Student: How does a nanobody grip a site made mostly of loops, where tryptophans and prolines mingle with charged side chains and polar backbone? Our target is a transmembrane protein from Betaproteobacteria, possibly just one domain of it.

Target: MPSTHLLDTIALPAGMIWQDEFDWSPAVSAQDYSVTGALIIDAGLRQAGRPITLSANDTRGWSGMTRTKVQALRALAAVPGATYPLQLADGRSFTVAFRPGDEPITARQLWDRELPPADWPYIVTLRLIEI

Starting nanobody: QVQLQESGGGLVQAGGSLRLSCAASGSVSSISWTGWYRQAPGKQRELVAVISSGESDYADSVKGRFTISRDNAKNTVYLQMDSLRPEDTAVYYCNAESDTPNFPDYWGQGTQVTVSS

Tutor: It must cover greasy surfaces while finding partners for the polar groups it buries. Every structure and outcome here is computed, not measured. Numbering is sequential along each chain, with no antibody scheme. Mutations are always in the nanobody, and each mutant is compared with the incumbent, the best design so far.

Student: Do Ser32 to His, Asp57 to Ser and Asp105 to Tyr undermine the starting design?

Tutor: Yes, predicted binding falls. The originals touch target Asp119, Trp111 and Pro13 respectively, and Asp105 also hydrogen-bonds to the target's Ala14 backbone. The mutant has no reliable pose, so the cause is unclear.

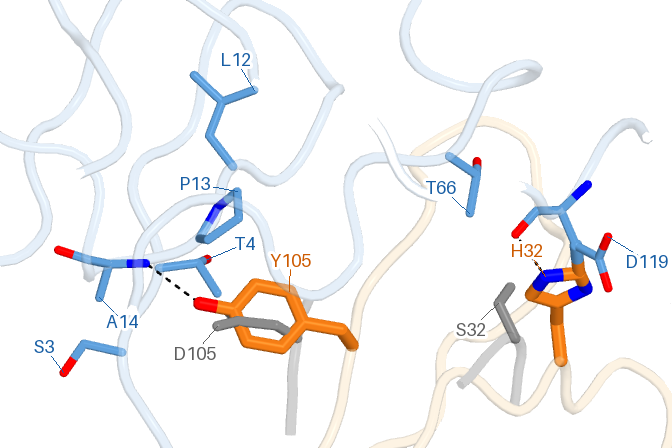
Asp105 to Tyr and Ser32 to His near target Pro13, Ala14 and Asp119, with old side chains gray, new ones orange and target residues blue. In every panel, a dashed line is a polar contact in that particular model; the description keeps to bonds found in a majority of the models.

Student: How do Ser98 to Ala, Pro101 to Phe and Phe103 to Trp affect binding?

Tutor: It is predicted to weaken. In CDR3, Pro101 rests against target Ile10, Thr68 and Ala72, while Phe103's backbone bonds to target Lys69. Larger rings may not fit, but no trustworthy pose emerges to show it.

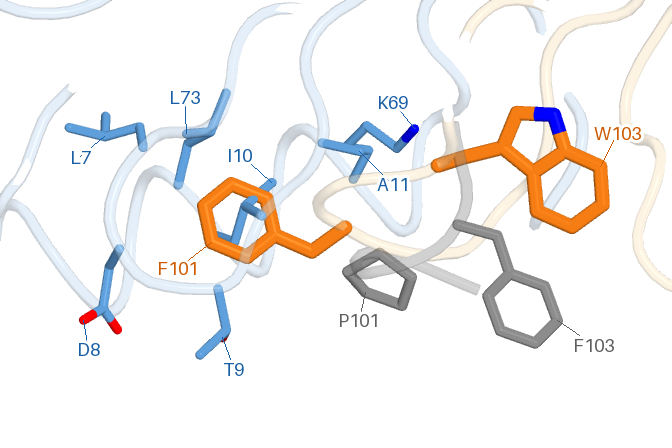
Pro101 to Phe and Phe103 to Trp, overlaid on the earlier pose near target Ile10 and Lys69.

Student: Does Glu55 to Gly with Asn102 to Thr outperform the incumbent?

Tutor: No, the prediction is on par. CDR2 loses Glu55's salt bridge to target Arg113, but Thr102 settles against target Thr9 and new hydrogen bonds appear elsewhere, perhaps compensating. Neither mutation is kept.

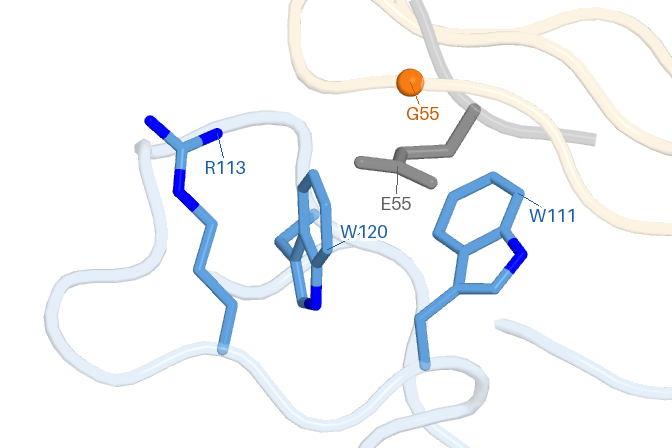
Glu55 to Gly beside target Arg113 and Trp120.

Student: Do Thr34 to Ala, Ser53 to Thr and Ser56 to Thr set the design back?

Tutor: Yes, modelled binding declines, with no dependable pose. In the incumbent, Ser53 hydrogen-bonds to target Asp119, Ser56 grazes target Trp111, and Thr34 makes no lasting contact.

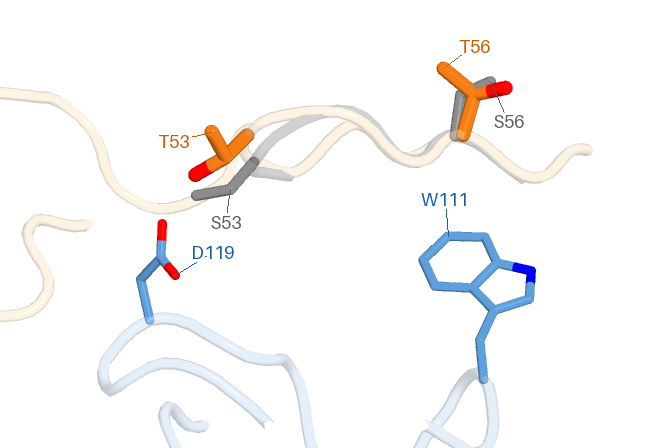
Ser53 to Thr and Ser56 to Thr, overlaid on the earlier pose near target Trp111 and Asp119.

Student: What happens to affinity with Asp57 to Phe and Pro101 to Gln?

Tutor: Predicted affinity drops, and the pose is uncertain. Asp57 lies against target Trp111. Pro101 pairs its backbone with target Ala11, and its rigid ring may hold CDR3 in shape for that, though either mutation could be responsible.

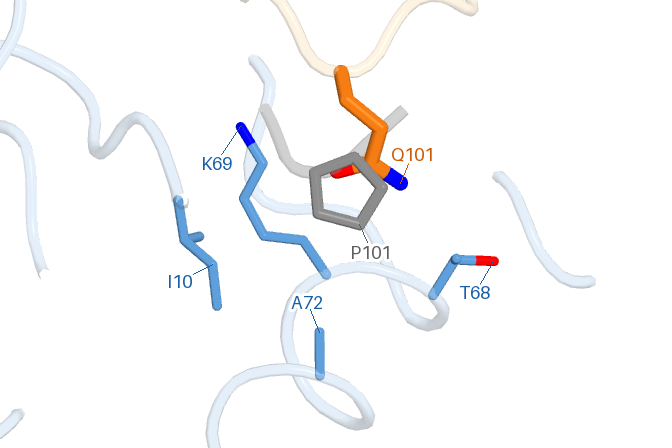
Pro101 to Gln near target Ile10, Thr68 and Ala72.

Student: Does Ser52 to Leu with Ser53 to Phe beat the incumbent?

Tutor: No, it is predicted to underperform. Phenylalanine lacks the hydroxyl that Ser53 offers target Asp119, and leucine adds bulk where Ser52 brushes target Asp119 and Pro121. Without a settled pose, both explanations are tentative.

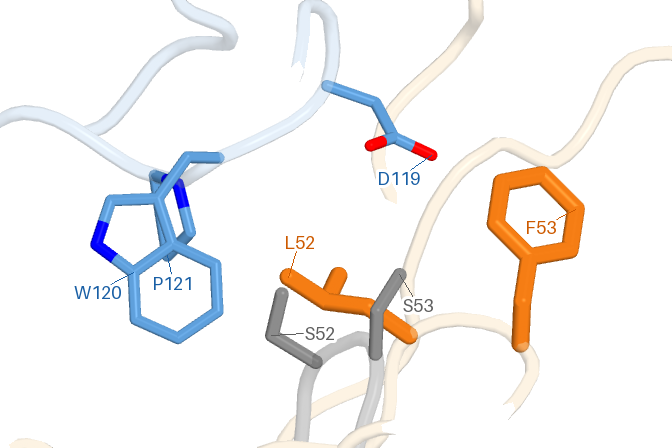
Ser52 to Leu and Ser53 to Phe beside target Asp119, Trp120 and Pro121.

Student: Do Asp57 to Val, Ser98 to Thr and Asp99 to Glu cost anything?

Tutor: Yes, computed binding weakens, again without a reliable pose. Ser98 and Asp99 only skim target Thr66 and its neighbours. Replacing Asp57 keeps accompanying losses, but it never changes alone.

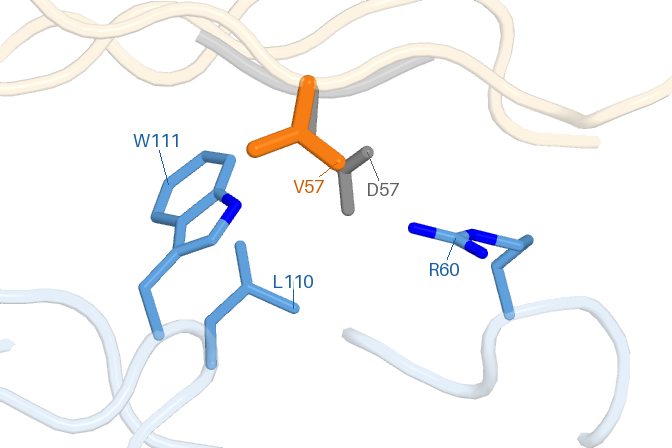
Asp57 to Val, overlaid on the earlier pose near target Arg60, Leu110 and Trp111.

Student: How does binding respond to just Ser53 to Thr and Ser56 to Thr?

Tutor: It is essentially unaffected in the prediction, so the incumbent stays. Thr53 retains a hydroxyl and still bonds to target Asp119, while Thr56 grazes target Arg113. This implicates Thr34 to Ala in the earlier loss, perhaps because Thr34 supports the nanobody's own structure.

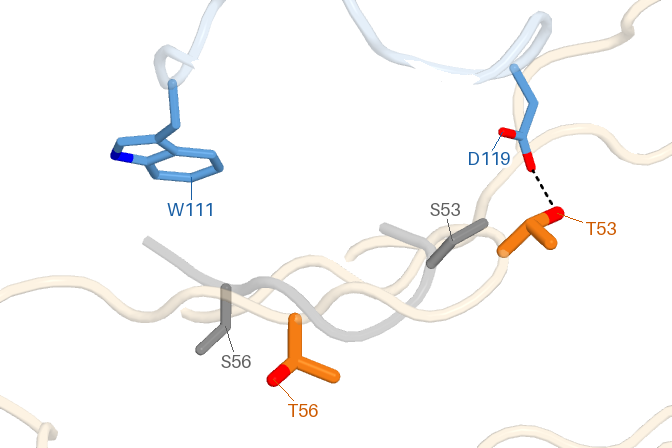
Ser53 to Thr and Ser56 to Thr near target Trp111 and Asp119.

Student: Is Ser52 to Ala with Asn102 to Thr better than the incumbent?

Tutor: Yes, far better by prediction, and it becomes the incumbent. Where serine made glancing contact, Ala52 nestles against target Asp119 and Trp120, and Ser53 gains a backbone bond to that aspartate. Shedding a hydroxyl may let the loop sit closer. Thr102 also lies against target Thr9, so the credit is shared.

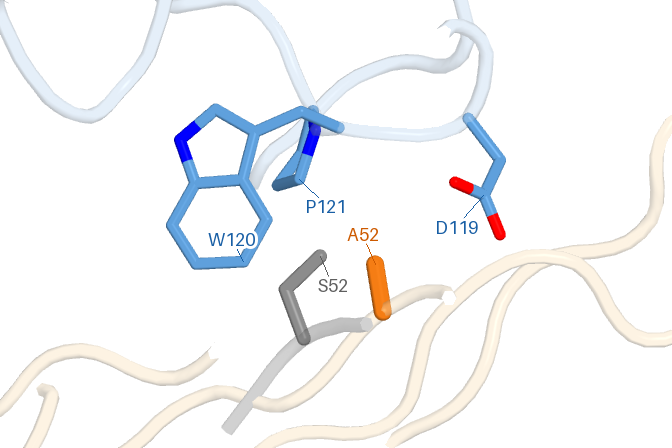
Ser52 to Ala beside target Asp119, Trp120 and Pro121.

Student: Do Ala52 to Tyr, Glu55 to Asp and Asp105 to Glu undermine that?

Tutor: Yes, predicted binding falls steeply and no convincing pose remains. Tyrosine may overfill Ala52's place against target Trp120, and the shorter Asp55 may struggle to reach target Arg113.

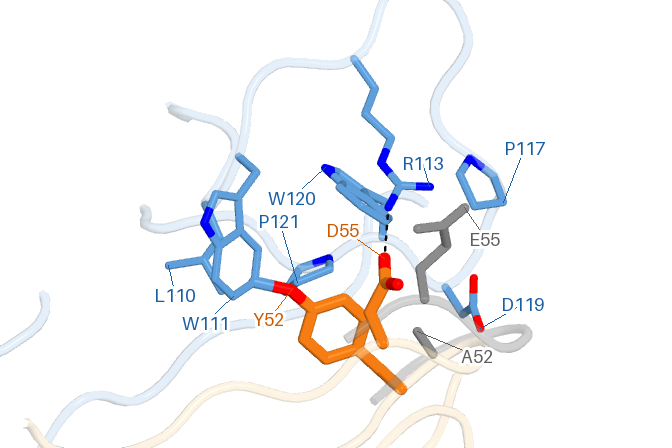
Ala52 to Tyr and Glu55 to Asp near target Arg113, Asp119 and Trp120.

Student: What do Asp99 to Thr, Thr100 to Tyr and Asp105 to Glu do to affinity?

Tutor: Modelled affinity goes down. Tyr100 merely grazes target Lys69, and Glu105 sits more loosely on target Pro13 than aspartate does. Nanobody Glu97 also loses its bond to the target's Thr66 backbone, suggesting that CDR3 is less well seated.

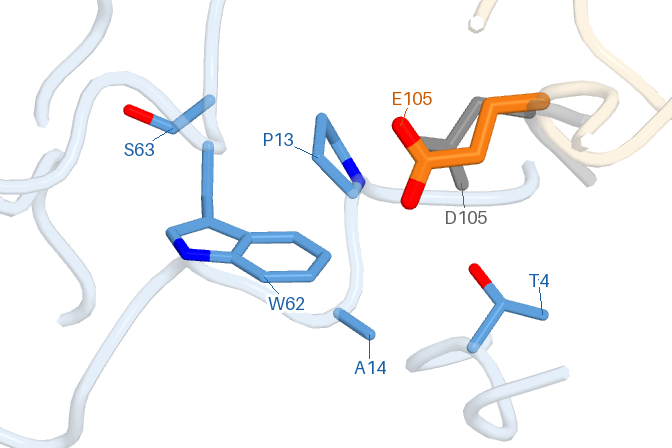
Asp105 to Glu near target Pro13, Ala14 and Trp62.

Student: Does Ser53 to Asn with Glu55 to Phe come out ahead?

Tutor: No, it is predicted to fall far behind. Asn53 loses both hydrogen bonds to target Asp119. Phe55 lies against target Arg113, Pro117 and Trp120 but cannot form the salt bridge. Greasy contact apparently fails to replace those polar links.

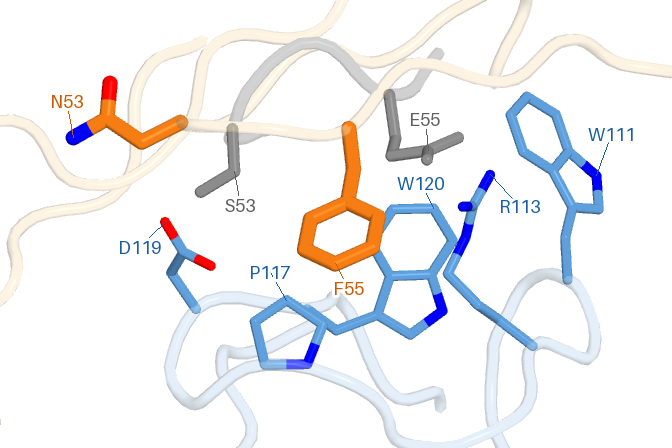
Glu55 to Phe and Ser53 to Asn near target Arg113, Asp119 and Trp120.

Student: Do Ser32 to Gly, Trp33 to Tyr and Asp105 to Glu undercut the incumbent?

Tutor: No, they build on it, with better predicted binding, and all are carried forward. In CDR1, Trp33 only leans on target Gly64 and Pro121. Tyr33 hydrogen-bonds to the target backbone at Gly64 and Met65 while touching Met65, Thr66 and Pro121, so its hydroxyl seems to suit this loop. Glu105 bonds to the target's Ala14 backbone, and Gly32, like serine, makes little contact. No mutation's share is isolated.

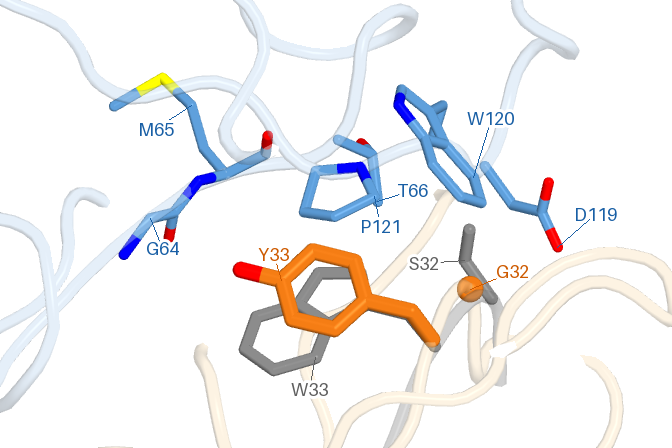
Trp33 to Tyr and Ser32 to Gly near target Gly64, Met65, Thr66 and Pro121.

Student: How do Thr102 to Phe and Pro104 to Tyr affect binding?

Tutor: Predicted binding drops sharply. Phe102 still touches target Thr9, and Tyr104 adds contact with target Thr4 and Ala11. However, Pro101 leaves target Thr68 and Tyr33 loses its bond to target Met65, so the rings may shift neighbouring anchors.

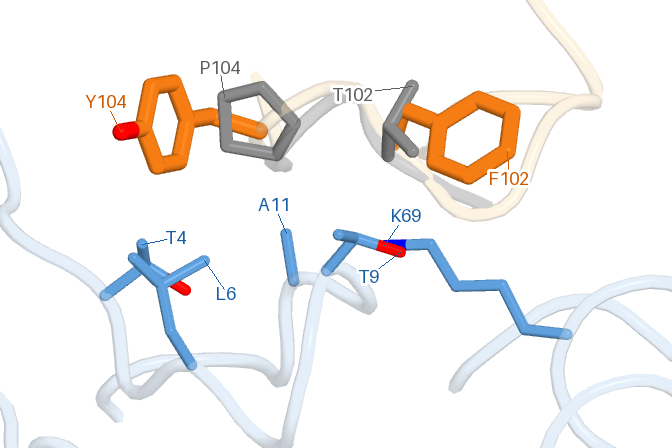
Pro104 to Tyr and Thr102 to Phe near target Thr4, Thr9 and Ala11.

Student: Does Gly32 to Ala with Glu55 to Gly outperform the incumbent?

Tutor: No, it is far worse in the prediction. Ala32 gains contact with target Asp119, but the salt bridge to target Arg113 goes, as does Ser98's backbone bond to target Thr66. Gly55 is tolerated in the earlier pairing, so its cost may depend on context, or Ala32 may be the problem.

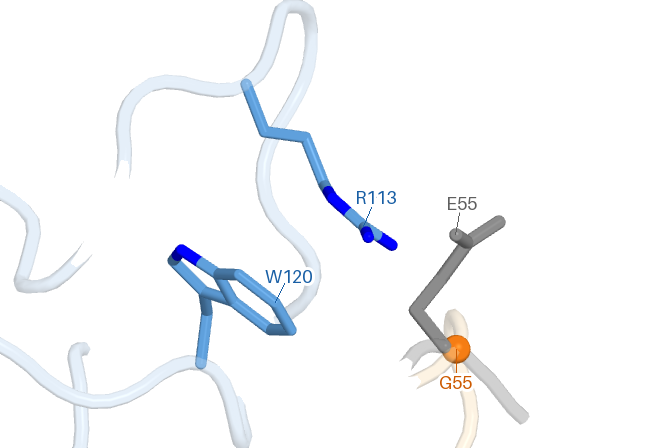
Glu55 to Gly beside target Arg113 and Trp120.

Student: Do Ala52 to Tyr, Asp99 to Ile and Pro104 to Gln weaken the design?

Tutor: Yes, predicted binding suffers greatly. In the incumbent, Ala52 fits against target Trp120 and Pro121, Asp99 touches target Asp119, and Pro104 makes little contact. Crowding by Tyr52 is again plausible, but the pose is too uncertain to tell.

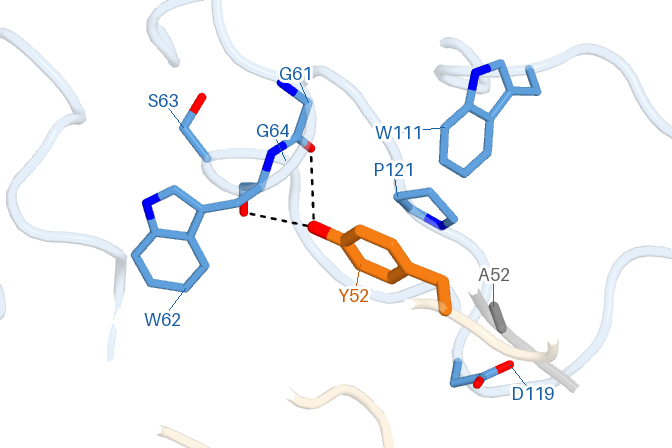
Ala52 to Tyr near target Trp111, Asp119 and Pro121.

Student: What happens with Ala52 to Lys, Glu55 to Tyr and Thr102 to Ile?

Tutor: Computed affinity falls a long way. Lys52 forms a salt bridge with target Asp119, but in a different pose, where Tyr55 has no link to target Arg113 and Ile102 has left target Thr9. A new charge pair evidently need not make up for the original fit.

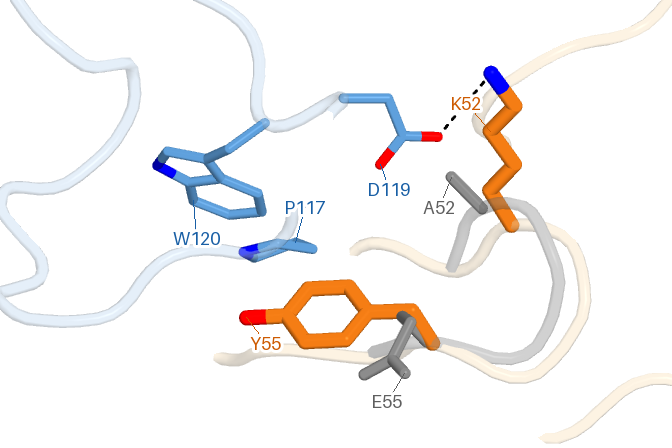
Glu55 to Tyr and Ala52 to Lys near target Pro117, Asp119 and Trp120, with the old binder overlaid on the new pose.

Student: Does Ala52 to Val with Tyr58 to Thr improve on the incumbent?

Tutor: No, predicted binding is level, so neither is kept. Val52 adds target Trp111 and Asp119 to alanine's contacts, but Ser53 loses its backbone bond to that aspartate, possibly cancelling the gain. Position 58 only brushes target Arg60 either way.

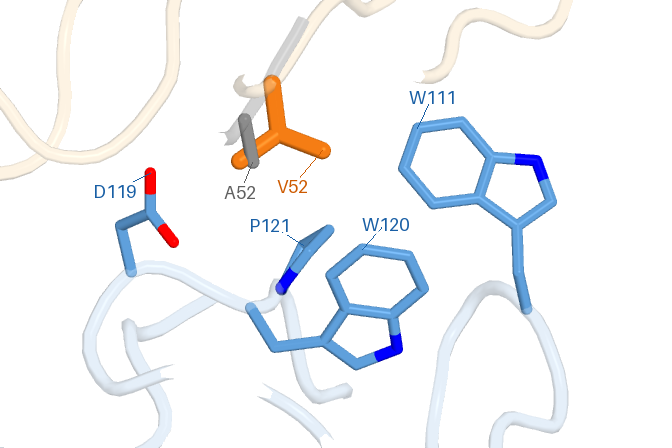
Ala52 to Val among target Trp111, Asp119, Trp120 and Pro121.

Student: Which design is best overall?

Tutor: The one carrying Ser32 to Gly, Trp33 to Tyr, Ser52 to Ala, Asn102 to Thr and Asp105 to Glu. It is predicted to bind far better than the start, with moderate confidence in the interface.

Final nanobody: QVQLQESGGGLVQAGGSLRLSCAASGSVSSIGYTGWYRQAPGKQRELVAVIASGESDYADSVKGRFTISRDNAKNTVYLQMDSLRPEDTAVYYCNAESDTPTFPEYWGQGTQVTVSS

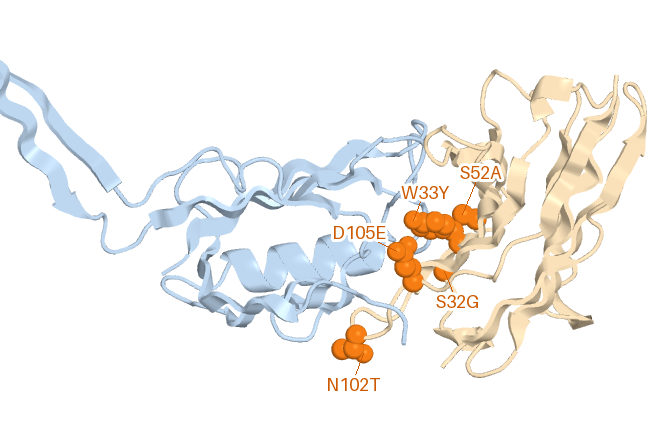
The final complex, with the target pale blue, the nanobody pale orange and side chains that differ from the start as orange spheres.

Student: So what does this target want from a binder?

Tutor: In CDR2, the predictions favor a small nonpolar residue at 52 against target Trp120 and Pro121, a small hydroxyl at 53 for target Asp119, Glu55 opposite target Arg113, and Asp57 on target Trp111. In CDR1, they favor Tyr33 bonding to the target's Gly64 and Met65 backbone, with Thr34 retained. In CDR3, they favor Glu97 paired with target Lys69, Pro101 against target Ile10, Thr68 and Ala72, Thr102 on target Thr9, and an acidic residue at 105 reaching the target's Ala14 backbone.

Since the mutations come in groups, the cautions are inferences: avoid long or aromatic side chains at 52, larger rings at 101 to 104, and added contact that displaces existing hydrogen bonds.